User: What surface does this minibinder cover on its target, an ArsR family transcriptional regulator?

Reply: It lays a sheet and loops across target strands, a nearby helical patch and an acidic loop. Every structure and binding outcome here is computed, and none is measured.

User: The target sequence is: MMTLADRLREDRRLCIVRLTAEDADYRLNTSVLASALADLGHGVARDVVEADVAWLAEQGLVTAESLGGGKVTVVALTGRGLDVAQGRAVVPGVKRPRPGV

The starting binder is: MKIKELEEYLDDVNVYKGDDIITIRAFLDKSPEEALKIAKKVAKKFKKKIEVIMEFSPPRNIVDIYLIPKGSEEEE

Modelled complex:
């Protein structure tokens, strides 16, 4: 049985992938993601978002680029990341999207 | 400088408001070298309390401008 923290993390990871997929260029940064996640009920510090992004990058769902000596972390969606955002792929550690709104 | 004033220099300006970084994404219908000059002019319109980082995406002539506050940790 997963802890509440584990479930929130998996949900937050899905939100990151879906938010990035909603961008017209499939590219955001962790500052924008942190703000958008807070609006979705995931009010976490940017370093937590960056940890999730690093994990997602290890899974091949996003890429992460560091600019300005780490002041900006740019996040871009991969093809497999889009499949996860759309519910066409399942990756352990990312919450499955639920049907509907 | 207000973000709307950027429309004198940039096309299709989109603003993303993050937790403390503002991201401006725009289209530059110009050569990469001229696009950089315009982006530098835009960056100079922001006050000295802000660090500016730019990323230009040549195939689509998209420029991302990251406006980063110089907080207390960065004054040193």
């Amino acid at each position: 049985m997963m802890t509440l923290a584990d479930r929130l993390r998996e949900d937050r990871r899905l939100c990151i992938v879906r938010l990035t997929a909603e961008d017209a260029d499939y590219r955001l940064n962790t500052s924008v993601l942190a703000s958008a996640l807070a609006d979705l009920g995931h009010g976490v510090a940017r370093d937590v978002v960056e940890a999730d992004v690093a994990w997602l990058a290890e899974q091949g769902l996003v890429t992460a680029e560091s600019l300005g000596g780490g002041k900006v972390t740019v996040v871009a969606l991969t093809g497999r990341g889009l499949d996860v955002a759309q519910g066409r792929a399942v990756v352990p550690g990312v919450k499955r999207p639920r049907p509907g709104v | 400088m207000k973000i709307k004033e950027l429309e004198e220099y940039l096309d299709d300006v989109n603003v993303y408001k993050g937790d403390d970084i503002i991201t401006i994404r725009a289209f530059l219908d110009k050569s990469p070298e001229e696009a950089l000059k315009i982006a530098k002019k835009v960056a100079k319109k922001f006050k000295k309390k802000i660090e500016v980082i730019m990323e230009f995406s040549p195939p689509r002539n998209i420029v991302d401008i990251y406006l980063i506050p110089k907080g207390s940790e960065e004054e040193e």

Each mutant faces the incumbent, the best design so far. Take Asp12→Gly+Arg60→Thr, both in binder loops. Asp12 has no steady contact, and Arg60 forms a salt bridge with target Asp25. Is binding diminished?

Reply: No, it is predicted to be enhanced, and this mutant becomes the incumbent. Neither new residue holds a contact, but binder Glu55 gains a salt bridge to target Arg27. The lost bridge seems dispensable, though neither swap can be credited alone.

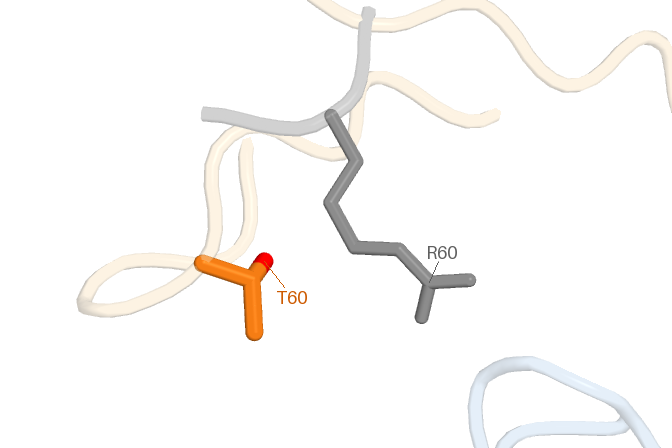
Arg60→Thr with the old binder overlaid on the new pose, old side chain gray and new orange; target residues, blue in close-ups, are too distant to appear. In every panel, a dashed line is a polar contact in that particular model; a bond that most other predictions lack is treated as absent in the text.

User: Binder loop residue Gly18 grazes target Ser31, Val32 and Ser35. Strand residue Arg25 pairs with target Asp23 and Asp25 and hydrogen-bonds to the Arg27 backbone. Does Gly18→Thr+Arg25→Lys do anything?

Reply: Yes, it greatly weakens predicted binding. Lys25 keeps those bonds and Thr18 hydrogen-bonds to target Ser31, but binder Asp19 loses its backbone bonds there. A branched side chain may distort the loop, though either swap could be responsible.

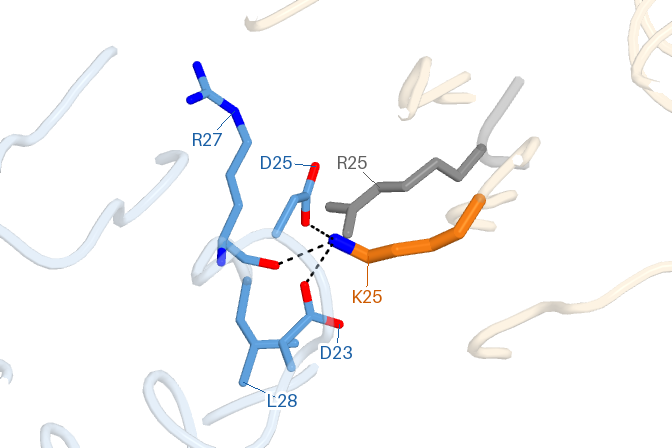
Arg25→Lys beside target Asp23, Asp25, Arg27 and Leu28.

User: Binder Ser57, in a loop, hydrogen-bonds to target Arg27, while Tyr66, in strand 4, rests on target Leu67 and Val74. Suppose Ser57→Asn+Tyr66→Phe were present. Would the binder be poorer?

Reply: Yes, a poorer one by prediction. Phe66 lies against target Asn29, Val72 and Val74, and Asn57 touches Arg27 without hydrogen-bonding. That lost bond or the missing tyrosine hydroxyl may be the cost.

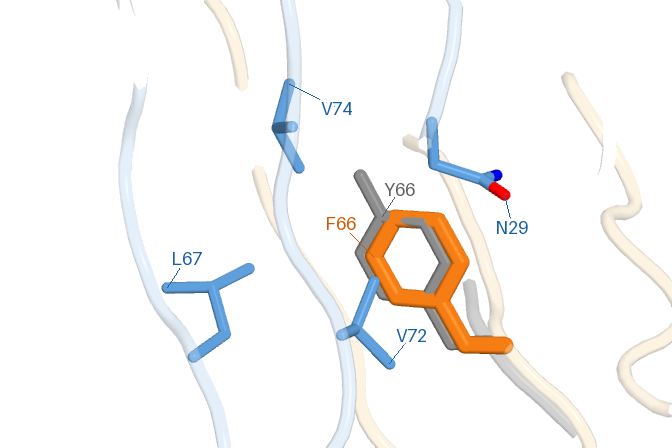
Tyr66→Phe among target Asn29, Leu67, Val72 and Val74.

User: In the binder's sheet, Tyr16 hydrogen-bonds to target Asp23 and touches Leu28 and Val32. Glu55 pairs with target Arg27 and touches Leu67, near the like-charged Glu65. Would Tyr16→Phe+Glu55→Asp be worth keeping?

Reply: Yes, predicted binding improves, so both swaps carry forward. Phe16 gives up the hydrogen bond but stays on target Leu28, and Asp55 keeps the glutamate's contacts. A plain ring apparently suffices at 16 and a shorter acid at 55, but their contributions can't be separated.

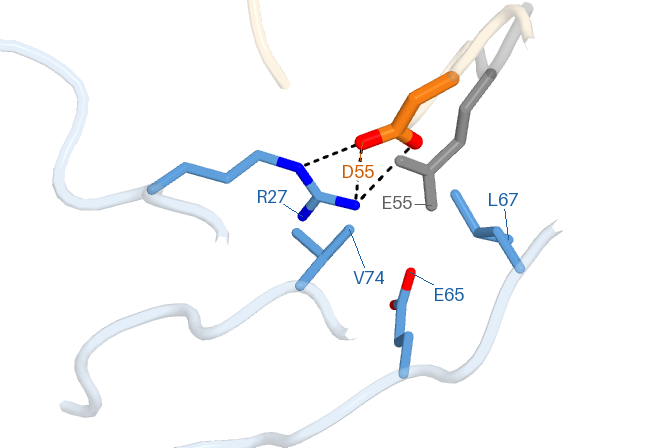
Glu55→Asp near target Arg27, Glu65, Leu67 and Val74.

User: Binder Gly18 still skims the helix at target Ser31, and Tyr66 now sits on target Asn29, Val72 and Val74. Is Gly18→Thr+Tyr66→Phe bad news?

Reply: Yes, predicted binding suffers badly. The binder settles into no reliable position, so there are no new contacts to read. Both Thr18 mutants fall sharply, which suggests little room beside that helix, though the swap never appears alone.

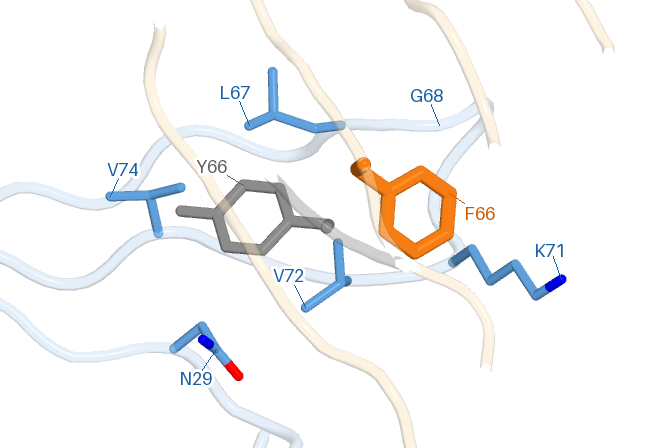
Tyr66→Phe with target Asn29, Leu67, Val72 and Val74 nearby.

User: Binder loop residue Ile21 leans on target Ser31 and hydrogen-bonds to it through the backbone, while Arg25 holds the target's two aspartates. Is binding diminished with Ile21→Gln+Arg25→Asn?

Reply: Yes, drastically in the model, and again the placement is uncertain. Neutral asparagine cannot form salt bridges, and glutamine replaces a hydrophobic side chain with a polar one. Either could undermine the interface.

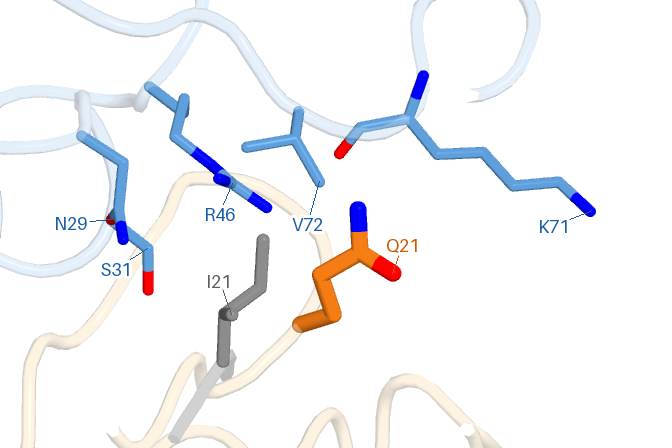
Ile21→Gln laid onto the earlier design's pose, near target Asn29, Ser31 and Arg46.

User: Binder Phe27, in strand 2, just brushes target Asp25, and Ser57 now only brushes target Arg27. Does Phe27→Ala+Ser57→Ala do anything at all?

Reply: Yes, it weakens modelled binding. Binder Ala27 has no lasting contact, and Ala57 rests on target Arg27. Binder Ile62 slips off that arginine and Tyr66 off target Asn29, so the removed ring may have been supporting its neighbours.

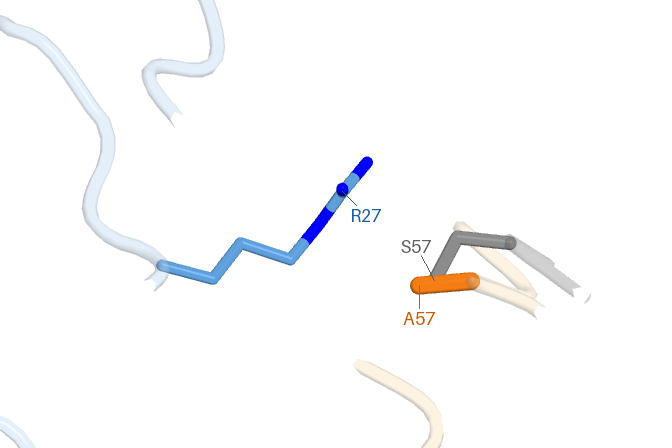
Ser57→Ala beside target Arg27.

User: Binder loop residue Asp19 grips target Ser31 through backbone and side chain and pairs with Arg46, while Ile21 also bonds to that serine. With Asp19→Pro+Ile21→Met, would the binder be poorer?

Reply: Yes, a far poorer one, as computed. Both new residues touch target Ser31, and Met21 reaches Val72, but binder positions 19, 20 and 21 all lose their hydrogen bonds to the serine. Proline has neither a backbone NH nor a charge, making it the likelier culprit.

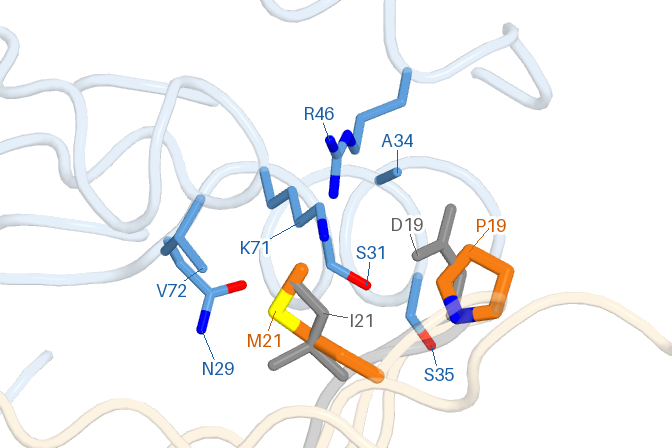
Asp19→Pro+Ile21→Met around target Ser31, Arg46 and Val72.

User: Binder Glu5, in the first helix, has no steady target contact. Would Glu5→Arg be worth adopting?

Reply: No, predicted binding declines. Arg5 makes no stable contact either. Binder Ile62 and Tyr66 lose some packing, but the contacts don't explain why a remote charge reversal matters.

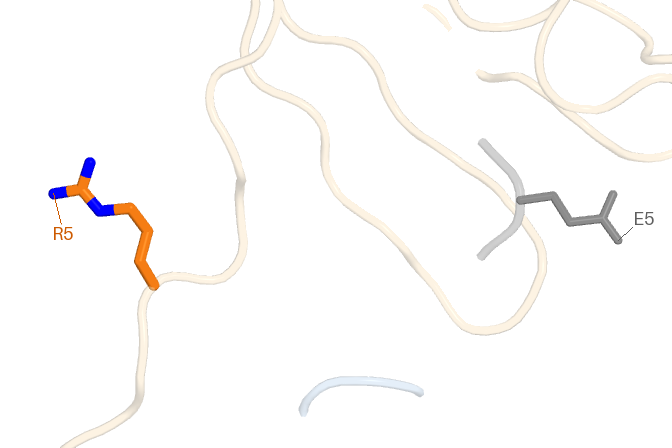
Glu5→Arg with the old binder overlaid on the new pose and no target residue close enough to show.

User: Binder Arg25 still ties together target Asp23, Asp25 and the Arg27 backbone. Is Arg25→Lys by itself bad news?

Reply: Yes, predicted binding drops steeply. Lys25 keeps all those bonds, yet binder Phe16 leaves target Leu28 and Ile62 leaves target Arg27. Charge alone seems insufficient; arginine's broad, flat head may hold a geometry that lysine cannot.

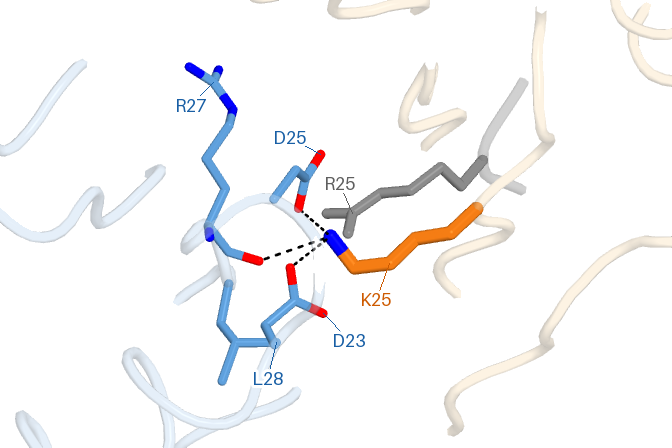
Arg25→Lys facing target Asp23, Asp25, Arg27 and Leu28.

User: Binder Ile68, in strand 4, lightly touches target Lys71 and Val72. Is binding diminished with Ile68→Val?

Reply: No, the prediction has it enhanced, making this the incumbent. Val68 keeps the light touch, and binder Ile53 gains packing on target Gly68. Shedding a methyl group may let the sheet settle closer.

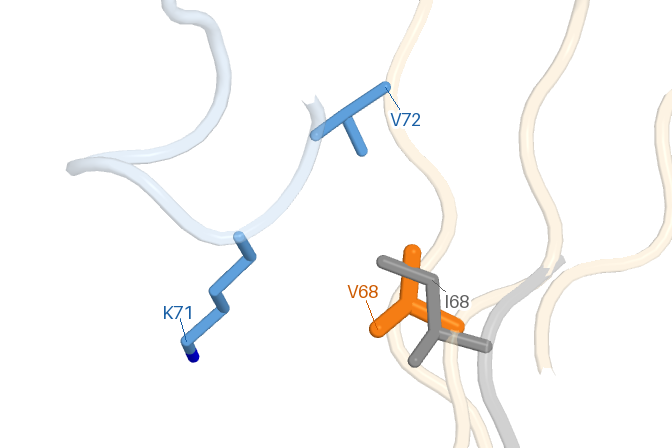
Ile68→Val beside target Lys71 and Val72.

User: Binder Glu5 remains clear of the target, and Tyr66 remains on target Asn29, Val72 and Val74. Does Glu5→Arg+Tyr66→Phe do anything?

Reply: Yes, it is expected to weaken binding. Phe66 keeps the same partners and Arg5 finds none, while binder Met1 and Ile3 reach target Leu40 and Leu19. Glu5→Arg already hurts alone, so the hydroxyl's role stays unclear.

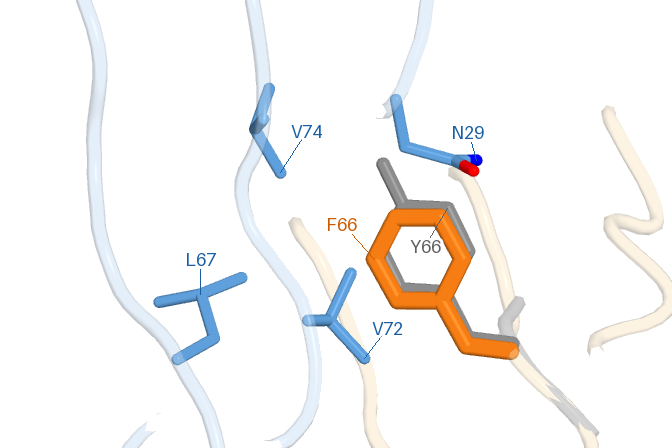
Tyr66→Phe against target Asn29, Leu67, Val72 and Val74.

User: Binder Asp64, in strand 4, makes only glancing contact with target Arg27. Suppose Asp64→Glu were present. Would the binder be poorer?

Reply: Yes, much poorer in the model. Glu64 forms a salt bridge with that arginine, but binder Ile62 leaves target Asp25, and Tyr66 leaves target Asn29 and Val74. The longer acid probably gains its bridge at the expense of the sheet's fit.

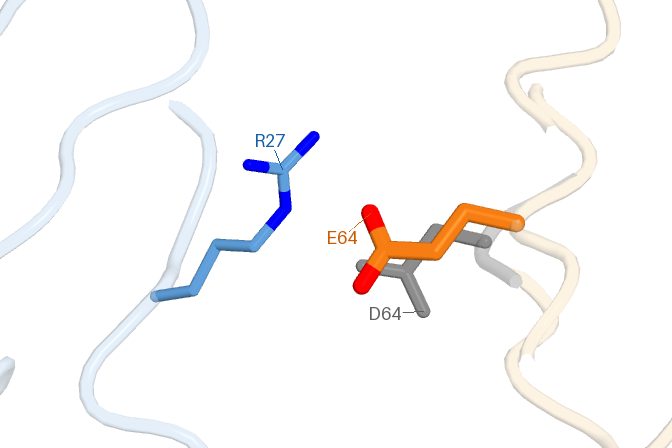
Asp64→Glu beside target Arg27.

User: With binder Glu5 out of contact and Ser57 grazing target Arg27, would Glu5→Arg+Ser57→Asn be worth keeping?

Reply: No, predicted binding declines sharply. Arg5 still has no partner. Asn57 hydrogen-bonds to target Asp25, while binder Arg25 loses its bridge to that residue. Competition for the aspartate is possible, but Glu5→Arg clouds the comparison.

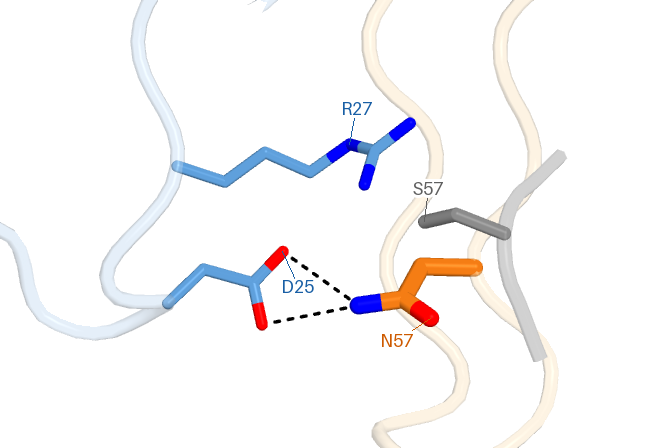
Ser57→Asn near target Asp25 and Arg27.

User: Binder Asp55, in strand 3, pairs with target Arg27 and touches Leu67, close to Glu65. Is Asp55→Leu bad news?

Reply: Yes, modelled binding suffers heavily. Leu55 nestles against target Leu67 and Val74 and removes the like-charge pairing, but forfeits the salt bridge. That bridge, which both glutamate and aspartate can make, seems worth more than hydrophobic packing.

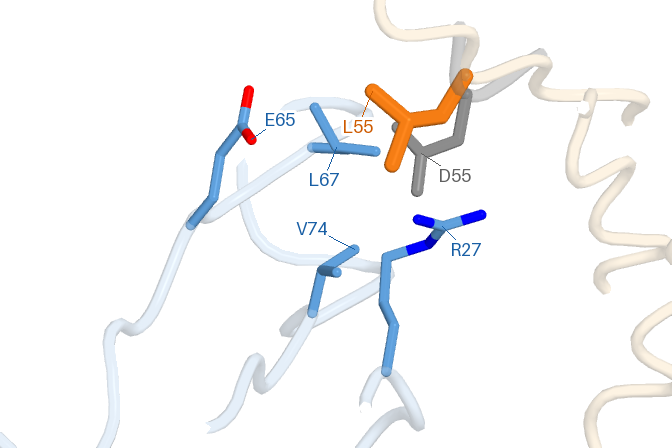
Asp55→Leu among target Arg27, Glu65, Leu67 and Val74.

User: Binder Glu5 has no steady partner in this incumbent either. Is binding diminished with Glu5→Arg alone?

Reply: Yes, the predicted loss is large. Arg5 holds no contact, but binder Ile3 now meets target Leu28, and Leu6 meets target Ser35 and Ala36. That suggests a shifted helix or pose, though the cause is unclear.

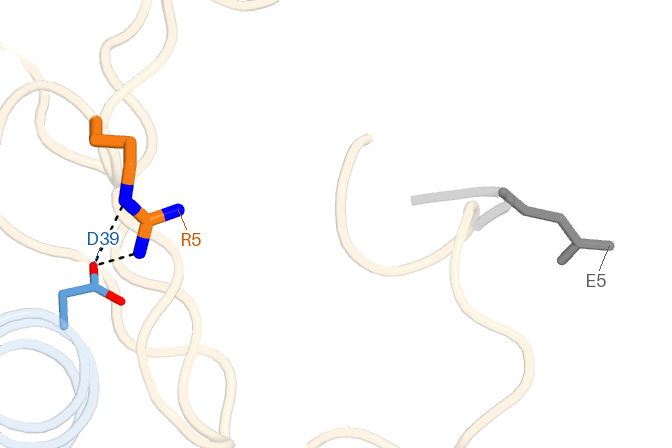
Glu5→Arg with the old binder overlaid on the new pose, near target Asp39.

User: Which design is best overall?

Reply: The one carrying Asp12→Gly+Tyr16→Phe+Glu55→Asp+Arg60→Thr+Ile68→Val. It is predicted to bind far better than the start, with a confidently modelled interface.

Its sequence is: MKIKELEEYLDGVNVFKGDDIITIRAFLDKSPEEALKIAKKVAKKFKKKIEVIMDFSPPTNIVDIYLVPKGSEEEE

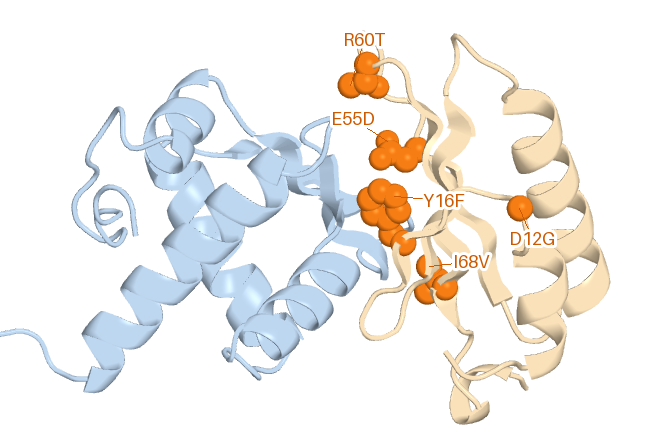
The final complex, target pale blue and binder pale orange, with side chains changed from the start as orange spheres.

User: What does this target want from a binder?

Reply: The predictions favor a binder loop at 19 to 21 that hydrogen-bonds to target Ser31, with Asp19 also pairing with target Arg46. They favor arginine at binder 25 for target Asp23 and Asp25, and an acid at 55 for target Arg27. In the best design, binder Phe16 covers target Leu28 and Val32, Tyr66 covers Asn29, Val72 and Val74, and Thr23 and Glu51 bond to target Asn29 and Lys71, respectively. Shorter side chains suit binder 64 and 68: aspartate and valine.

The predictions disfavor lysine at binder 25, leucine at 55, glutamate at 64 and arginine at 5. Thr18, Pro19, Asn57 and Phe66 also look risky, though they appear only alongside other swaps. Above all, avoid gaining one contact at the cost of the surrounding fit.